Biochemist: Our target is a cupin domain-containing protein from Actinomycetota, perhaps one domain of it; cupins are beta-barrel proteins. The binder is a minibinder of 89 residues.
Target sequence: MTVDVASVPRPDWSPLPYEGCVGVESRVLVREDDFFLAMLRFQPEGTIHEHPGPSDTIVVCIDGEGMTSVAGETAPIRSGERVLWPKGVPHRLWTEASTMTTLMVERPGRPG
Starting binder sequence: FLMYYHQVESPEDARRALQEVIRFGRETEDPEEKELVASMLEAIRLARNGKLAAAQALMEEVVVKVENLRLRHNFMVAYFGAVKEQKAR

Predicted starting complex, target first:
């Protein structure tokens, strides 16, 4: 067995490529066929628009705080907390006065 | 969604994925799958024509309905290929 140390796929912060995502940057740390891990960094009043997704997604707040919604139900999310965004359920993530840094894990299905 | 955007490394990948979506729509006998493919192609057309907000809204509505993982993969690769091409203009 060899220790497998490798560079991350996209180490630099860059804006999310979606319409409706404002004041949010991402870095990609792990990209596998069935697992995706990124970091998100929100400025104050940053937002990821409300949308459903094709994969279960877990967001872990590791610094700062913000707000999330799942199926229209809103809750704060603070450092040390996490939220589950179920597949097919509309969700949103945003900041108000604070910044926020999160990890985001997606588990897409395998291509056929 | 972010995973698929970075998987579109070449226009060839996007074109191949699009052809697989078209082929699937042609070959399936399920009217519901034909309708889904028609919506997939419309989202891609909107993206190519620079109507990115409308394209994204339709893509988001469609993708959660696609249970065939291979079709979903090809749709998303073709879709983000179109977005990437439009933004590179």
């Amino acid at each position: 067995m060899t220790v497998d140390v490798a560079s991350v796929p996209r180490p630099d912060w860059s804006p999310l490529p979606y319409e409706g995502c404002v004041g949010v940057e991402s870095r990609v740390l792990v990209r596998e066929d069935d697992f995706f891990l990124a970091m998100l960094r929100f400025q104050p009043e940053g937002t990821i628009h409300e949308h459903p997704g094709p994969s279960d997604t877990i967001v872990v707040c590791i610094d700062g705080e913000g707000m999330t919604s799942v199926a229209g139900e809103t809750a704060p999310i603070r450092s040390g907390e996490r939220v589950l965004w179920p597949k097919g359920v509309p969700h949103r993530l945003w900041t108000e006065a604070s910044t926020m840094t999160t990890l985001m894990v997606e588990r897409p299905g395998r291509p056929g | 969604f972010l995973m698929y955007y970075h998987q579109v490394e070449s226009p060839e990948d996007a074109r191949r994925a699009l052809q697989e979506v078209i082929r699937f729509g042609r070959e399936t006998e399920d009217p519901e799958e034909k309708e889904l493919v028609a919506s997939m192609l419309e989202a891609i057309r909107l993206a190519r024509n620079g109507k990115l907000a409308a394209a994204q809204a339709l893509m988001e509505e469609v993708v959660v309905k696609v249970e065939n993982l291979r079709l979903r993969h090809n749709f998303m690769v073709a879709y983000f290929g179109a977005v990437k091409e439009q933004k590179a203009r």
What does the site look like?

Structural biologist: It mixes strands and loops. The target's Leu16, Phe36 and Met104 are greasy, Tyr18 offers an aromatic ring, and Pro17, Pro52, Pro54, Pro108 and Pro111 line the loops. Among them sit polar and charged residues: Arg10, Glu19, Arg31, Asp33, His49, His51, Lys87 and Glu106. The starting binder covers this with its N-terminus and helices 1, 4 and 5. The structures are modelled, and the binding changes are a computational model's judgement of those predicted interfaces; nothing here is measured.

Biochemist: Trial 1 is F80L, on helix 5. Is its effect on affinity positive, negative or null?

Structural biologist: Positive, by prediction, so Leu80 joins the incumbent. Phe80 packs on the target's Tyr18; Leu80 keeps that contact and adds Pro17. A smaller but still greasy side chain probably suits this patch.

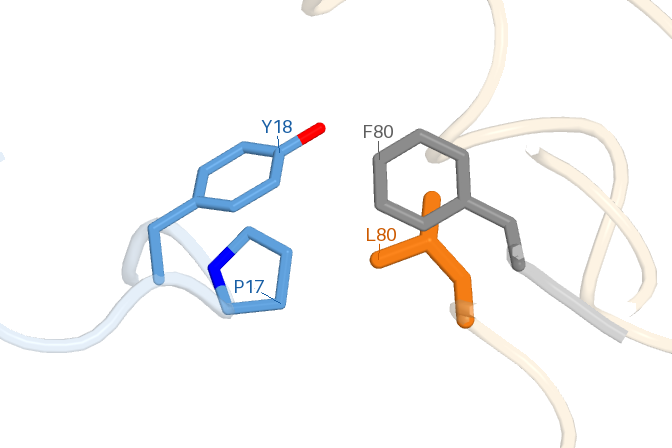
Close-up of F80L, old side chain gray and new one orange, with the target's Pro17 and Tyr18 in blue. Throughout, dashed lines are the polar contacts of just the one model drawn; the text follows the consensus of the predictions, so the two can differ.

Biochemist: Trial 2 is M59D, on helix 4. Does binding get worse or better?

Structural biologist: Worse, most likely, according to the model, and the incumbent stays. Met59 packs on the target's Tyr18, while Asp59 has no steady contact. A short, charged side chain is presumably a poor partner for that ring.

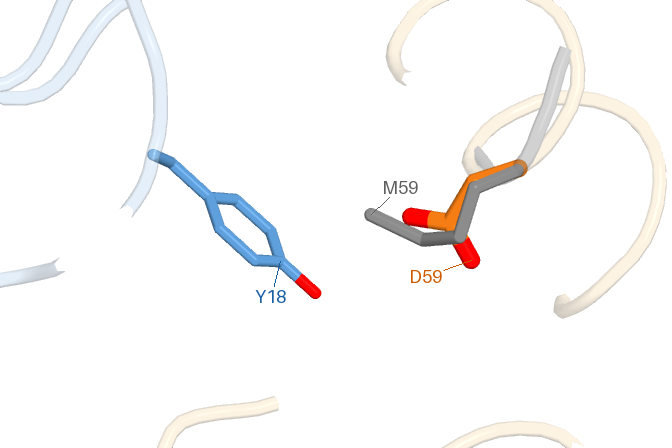
Close-up of M59D with the target's Tyr18.

Biochemist: Trial 3 pairs E60Y on helix 4 with L69I on helix 5. How is the favourability of binding affected?

Structural biologist: It is predicted to go up, and both mutations carry forward. Glu60 hydrogen-bonds to the target's His49 and packs on His51. Tyr60 keeps the hydrogen bond and packs on His49, His51 and Pro52. Ile69 touches only Gly109, where Leu69 also reached Pro108, Arg110 and Pro111. The aromatic ring at 60 may be what helps, but the pose shifts and the two mutations aren't separated.

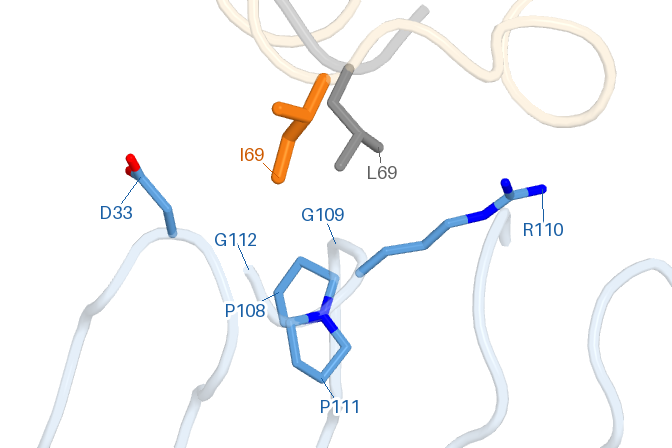
Close-up of L69I with the target's Asp33, Pro108, Gly109, Arg110, Pro111 and Gly112.

Biochemist: Trial 4 combines M3Y on helix 1, V66T in a loop and H73Y on helix 5. Is an increase in affinity expected?

Structural biologist: No; a decrease is predicted, and the incumbent stands. Met3 sits among the target's Leu16, Ser26, Phe36, Ala38, Leu40 and Met104. Tyr3 leaves most of them for Asp33, Phe36 and Pro108, with a side-chain hydrogen bond to the backbone of Asp33. Tyr73 gains Pro111, and residue 66 has no steady contact either way. Lost greasy packing at 3 is a plausible cost, though three mutations and a shifted pose blur the cause.

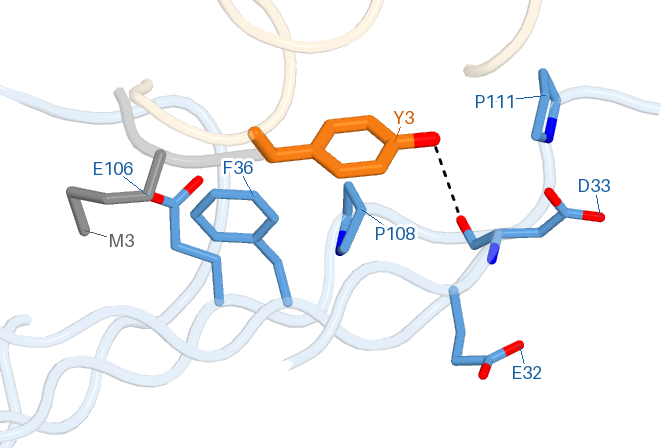
Close-up of M3Y, the old binder laid onto the new pose, with the target's Glu32, Asp33, Phe36, Glu106, Pro108 and Pro111.

Biochemist: Trial 5 is L2H on helix 1 with V64A on helix 4. Positive, negative or null?

Structural biologist: Negative, by prediction; neither is kept. Leu2 packs on the target's Tyr18 and holds it with a backbone hydrogen bond. His2 still packs there and gains contact and a hydrogen bond with His51, but loses the backbone bond. Val64 packs on Pro52 and Gly53, whereas Ala64 only grazes Pro54. Both changes give up greasy bulk, which may be the problem, but the trial can't say which matters more.

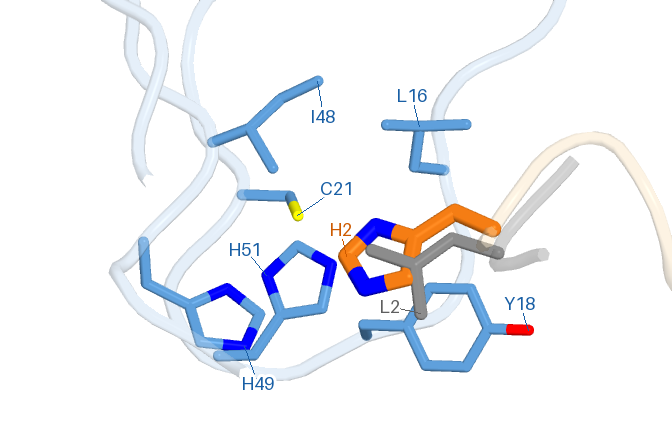
Close-up of L2H with the target's Leu16, Tyr18, Cys21, Ile48, His49 and His51.

Biochemist: Trial 6 brings M3Y back, with H6N on helix 1 and R70E on helix 5. Worse or better?

Structural biologist: Much worse, most likely, in the model's view, so the incumbent stays. Tyr3 packs only on the target's Phe36 and Pro108, this time without the bond to Asp33. Asn6 keeps His6's hydrogen bond to Arg10 but not its packing. Residue 70 has no steady contact before or after. The pose moves again, and these contacts don't fully explain so large a drop.

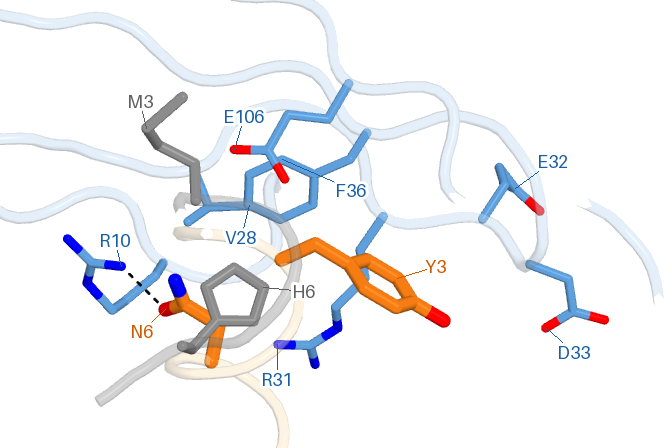
Close-up of M3Y and H6N, the old binder laid onto the new pose, with the target's Arg10, Val28, Arg31, Glu32, Asp33, Phe36 and Glu106.

Biochemist: Trial 7 is M3A on helix 1, I22R on helix 2 and V63A on helix 4. What happens to the favourability of binding?

Structural biologist: It is predicted to go down, and the incumbent holds. Ala3 touches the target's Phe36, Glu106 and Pro108 and gains a backbone hydrogen bond to Glu106, but leaves the rest of Met3's greasy surroundings. Residue 22 makes no steady contact, and residue 63 merely grazes Pro54 in both versions. Alanine is probably too small at 3, though the mutations aren't separated.

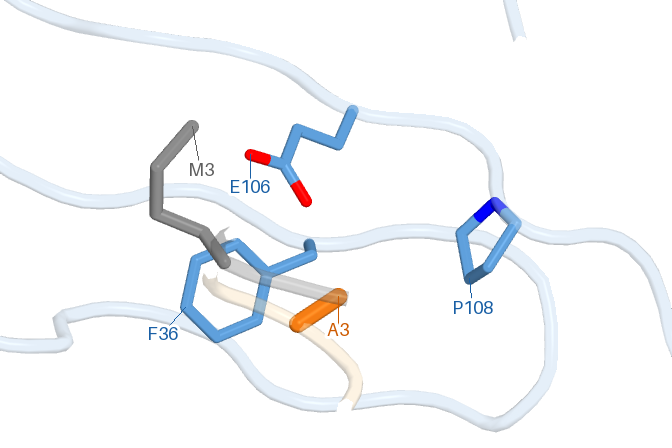
Close-up of M3A, the old binder laid onto the new pose, with the target's Phe36, Glu106 and Pro108.

Biochemist: Trial 8 is F1M at the N-terminus, E67D in a loop and L80F, which restores the original Phe80. Is affinity expected to increase?

Structural biologist: Yes, an increase is predicted, and all three enter the incumbent. Phe1 packs only on the target's His51; Met1 packs on Tyr18 and Pro54 and makes a backbone hydrogen bond to Glu106. Asp67 keeps Glu67's salt bridge with Lys87. Phe80 holds Tyr18 but drops Pro17. The pose shifts: Leu2 now reaches Leu16, Pro17 and Phe36, while Met3 leaves Leu16, Ser26 and Leu40. Better greasy contact at the N-terminus may explain the gain, but no single mutation earns the credit.

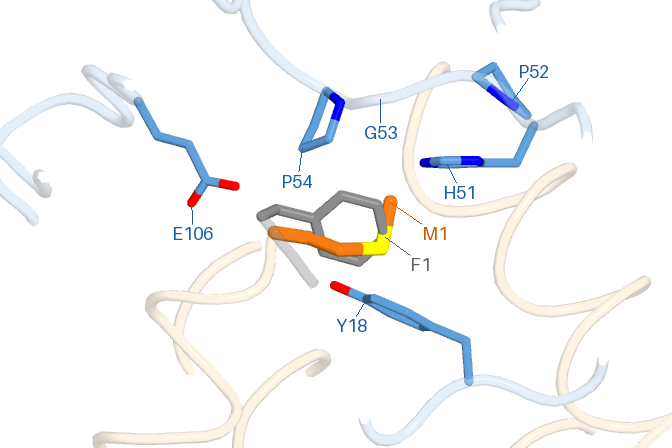
Close-up of F1M with the target's Tyr18, His51, Pro52, Gly53, Pro54 and Glu106.

Biochemist: Trial 9 is L2V alone. Positive, negative or null?

Structural biologist: Negative, by prediction, and Leu2 stays. It packs on the target's Leu16, Pro17, Phe36 and Met104, with backbone hydrogen bonds to Tyr18 and Glu106. Val2 packs only on Glu106 and keeps just that residue's bond. Valine is likely too short to fill the greasy patch.

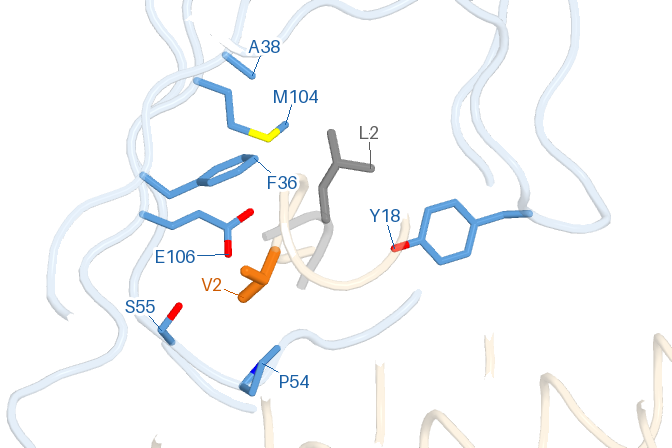
Close-up of L2V with the target's Tyr18, Phe36, Ala38, Pro54, Ser55, Met104 and Glu106.

Biochemist: Trial 10 is M1L, plus R70F and F80A on helix 5. Worse or better?

Structural biologist: Far worse, most likely, the model says; the incumbent is unchanged. Leu1 keeps every contact of Met1, and residue 70 only brushes the target's Pro111 either way. Ala80, however, loses Phe80's packing on Tyr18. That missing bulk is the likeliest cause, though the trial doesn't isolate it.

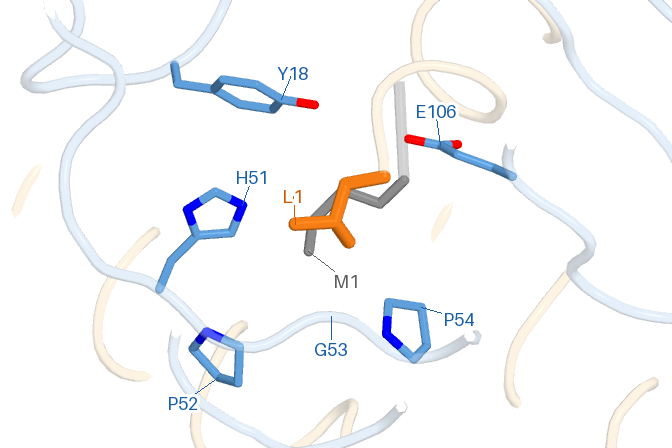
Close-up of M1L with the target's Tyr18, His51, Pro52, Gly53, Pro54 and Glu106.

Biochemist: Trial 11 is M1W with V64S. How does the favourability of binding change?

Structural biologist: It is predicted to go down sharply, and neither is kept. Met1 packs on the target's Tyr18 and Pro54, and Val64 on Pro52 and Gly88. With both replaced, the model can't place the binder with confidence, so there are no new contacts to trust. Trp1 may be too bulky or Ser64 too polar; the trial can't tell us.

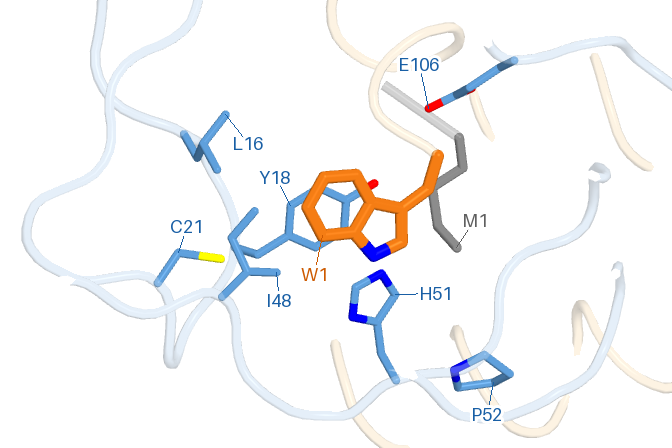
Close-up of M1W with the target's Leu16, Tyr18, Cys21, Ile48, His51, Pro52 and Glu106.

Biochemist: Trial 12 is M1S with Y60Q. Is an increase expected?

Structural biologist: No; a large decrease is predicted, and the incumbent stays. Ser1 loses the packing on the target's Tyr18 and Pro54, keeping only a backbone hydrogen bond, now to Tyr18. Gln60 still hydrogen-bonds to His49 but packs only on His51. Both swaps trade greasy or aromatic surface for polarity, a likely but shared cause.

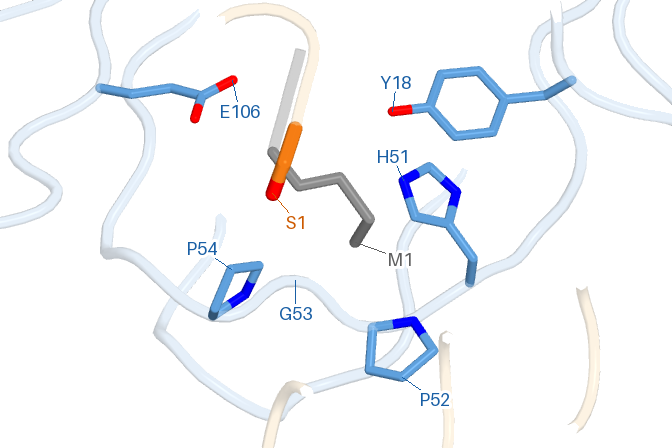
Close-up of M1S with the target's Tyr18, His51, Pro52, Gly53, Pro54 and Glu106.

Biochemist: Trial 13 is Y60P alone. Positive, negative or null?

Structural biologist: Negative, by prediction, so Tyr60 remains. Pro60 packs on the target's Pro52 but loses the hydrogen bond to His49 and the packing on both histidines. Proline has neither the hydroxyl nor the aromatic ring, which probably accounts for it.

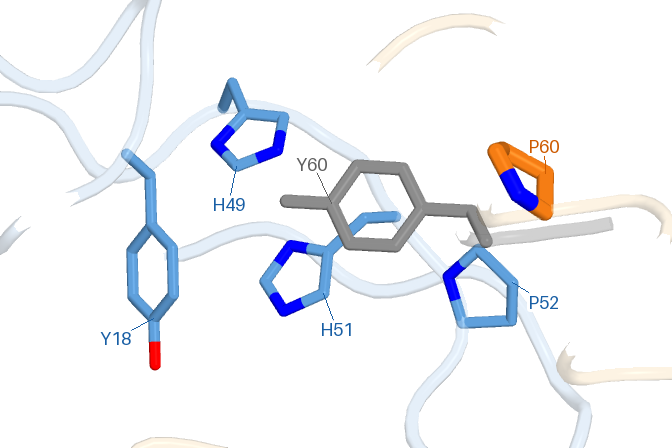
Close-up of Y60P with the target's Tyr18, His49, His51 and Pro52.

Biochemist: Trial 14 is Q7W on helix 1, with L52M and Y60A on helix 4. Worse or better?

Structural biologist: Far worse, most likely, by the model's reckoning; none is kept. Trp7 packs on the target's Arg31 and Asp33, where Gln7 only grazed Arg31. Met52 keeps Leu52's contact with Glu19. Ala60 retains only Pro52. Losing the tyrosine again looks costly, but the other two mutations may contribute.

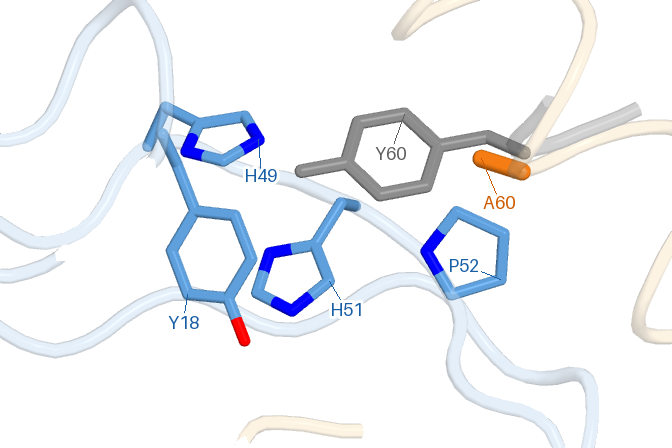
Close-up of Y60A with the target's Tyr18, His49, His51 and Pro52.

Biochemist: Trial 15 tries M3Y on the present incumbent, with A43V on helix 3 and K87R on helix 5. What happens to the favourability of binding?

Structural biologist: It is predicted to go up, and all three carry forward. Met3 now packs on the target's Phe36 and Pro108, with a backbone hydrogen bond to Glu106. Tyr3 keeps all that and adds a side-chain hydrogen bond to the backbone of Asp33. Arg87 packs on Pro17, hydrogen-bonds to its backbone and forms a salt bridge with Glu19, where Lys87 barely reached either. Residue 43 has no steady contact. The added polar bonds plausibly help, but their shares are unknown.

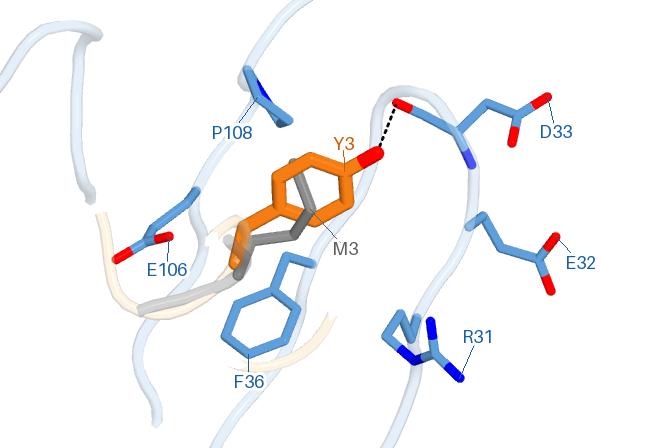
Close-up of M3Y with the target's Arg31, Glu32, Asp33, Phe36, Glu106 and Pro108.

Biochemist: Trial 16 is Y3A alone. Is affinity expected to increase?

Structural biologist: No; a large decrease is predicted, and Tyr3 stays. Ala3 packs only on the target's Phe36, losing Pro108 and the hydrogen bonds to Asp33 and Glu106. Alanine has neither the ring nor the hydroxyl, so this trial ties much of the predicted affinity to Tyr3.

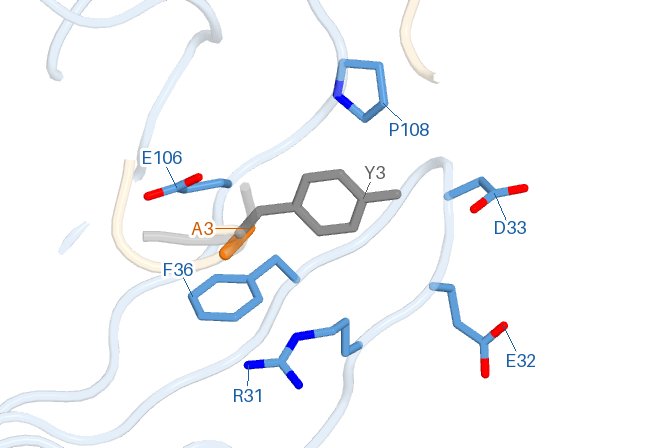
Close-up of Y3A with the target's Arg31, Glu32, Asp33, Phe36, Glu106 and Pro108.

Biochemist: So which design comes out on top?

Structural biologist: The one from trial 15, predicted to bind far better than the start. It carries F1M, M3Y, A43V, E60Y, E67D, L69I and K87R.
Best design sequence: MLYYYHQVESPEDARRALQEVIRFGRETEDPEEKELVASMLEVIRLARNGKLAAAQALMYEVVVKVDNIRLRHNFMVAYFGAVKEQRAR

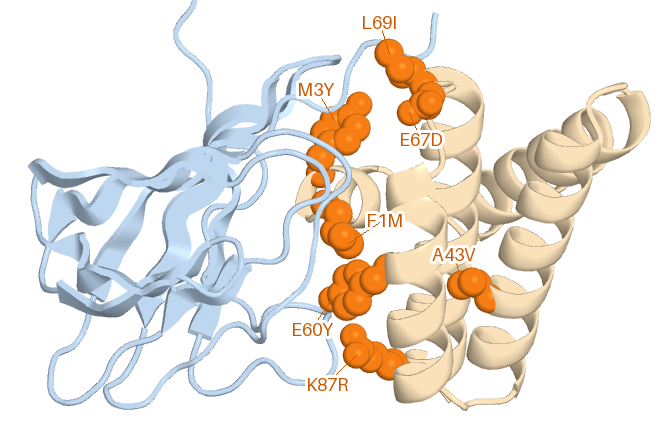
The whole final complex, target pale blue and binder pale orange, with the side chains that differ from the start as orange spheres.

Biochemist: What, then, does this target want from a binder?

Structural biologist: The predictions favor a greasy N-terminus. Leucine at 2 beats valine outright, and histidine also fares worse, though in a pair. Methionine suits position 1; leucine, tryptophan and serine all sit in losing combinations, so none is condemned alone. Position 3 favors tyrosine in the final pose, reaching Phe36, Pro108 and the backbone of Asp33, but it lost in two earlier combinations, so its value seems to depend on the pose.

On helix 4, position 60 wants an aromatic ring that can also hydrogen-bond to His49. Proline fails there alone, and glutamine and alanine fail in company. Keep 59 greasy, since aspartate loses against Tyr18, and probably 64 too. On helix 5, position 80 wants greasy bulk against Tyr18: leucine and phenylalanine both appear in winners, alanine in a heavy loser. An arginine at 87 to meet Glu19 looks promising but unproven by itself. Above all, avoid trimming or adding charge to side chains that cover Tyr18 and the greasy patch around Phe36.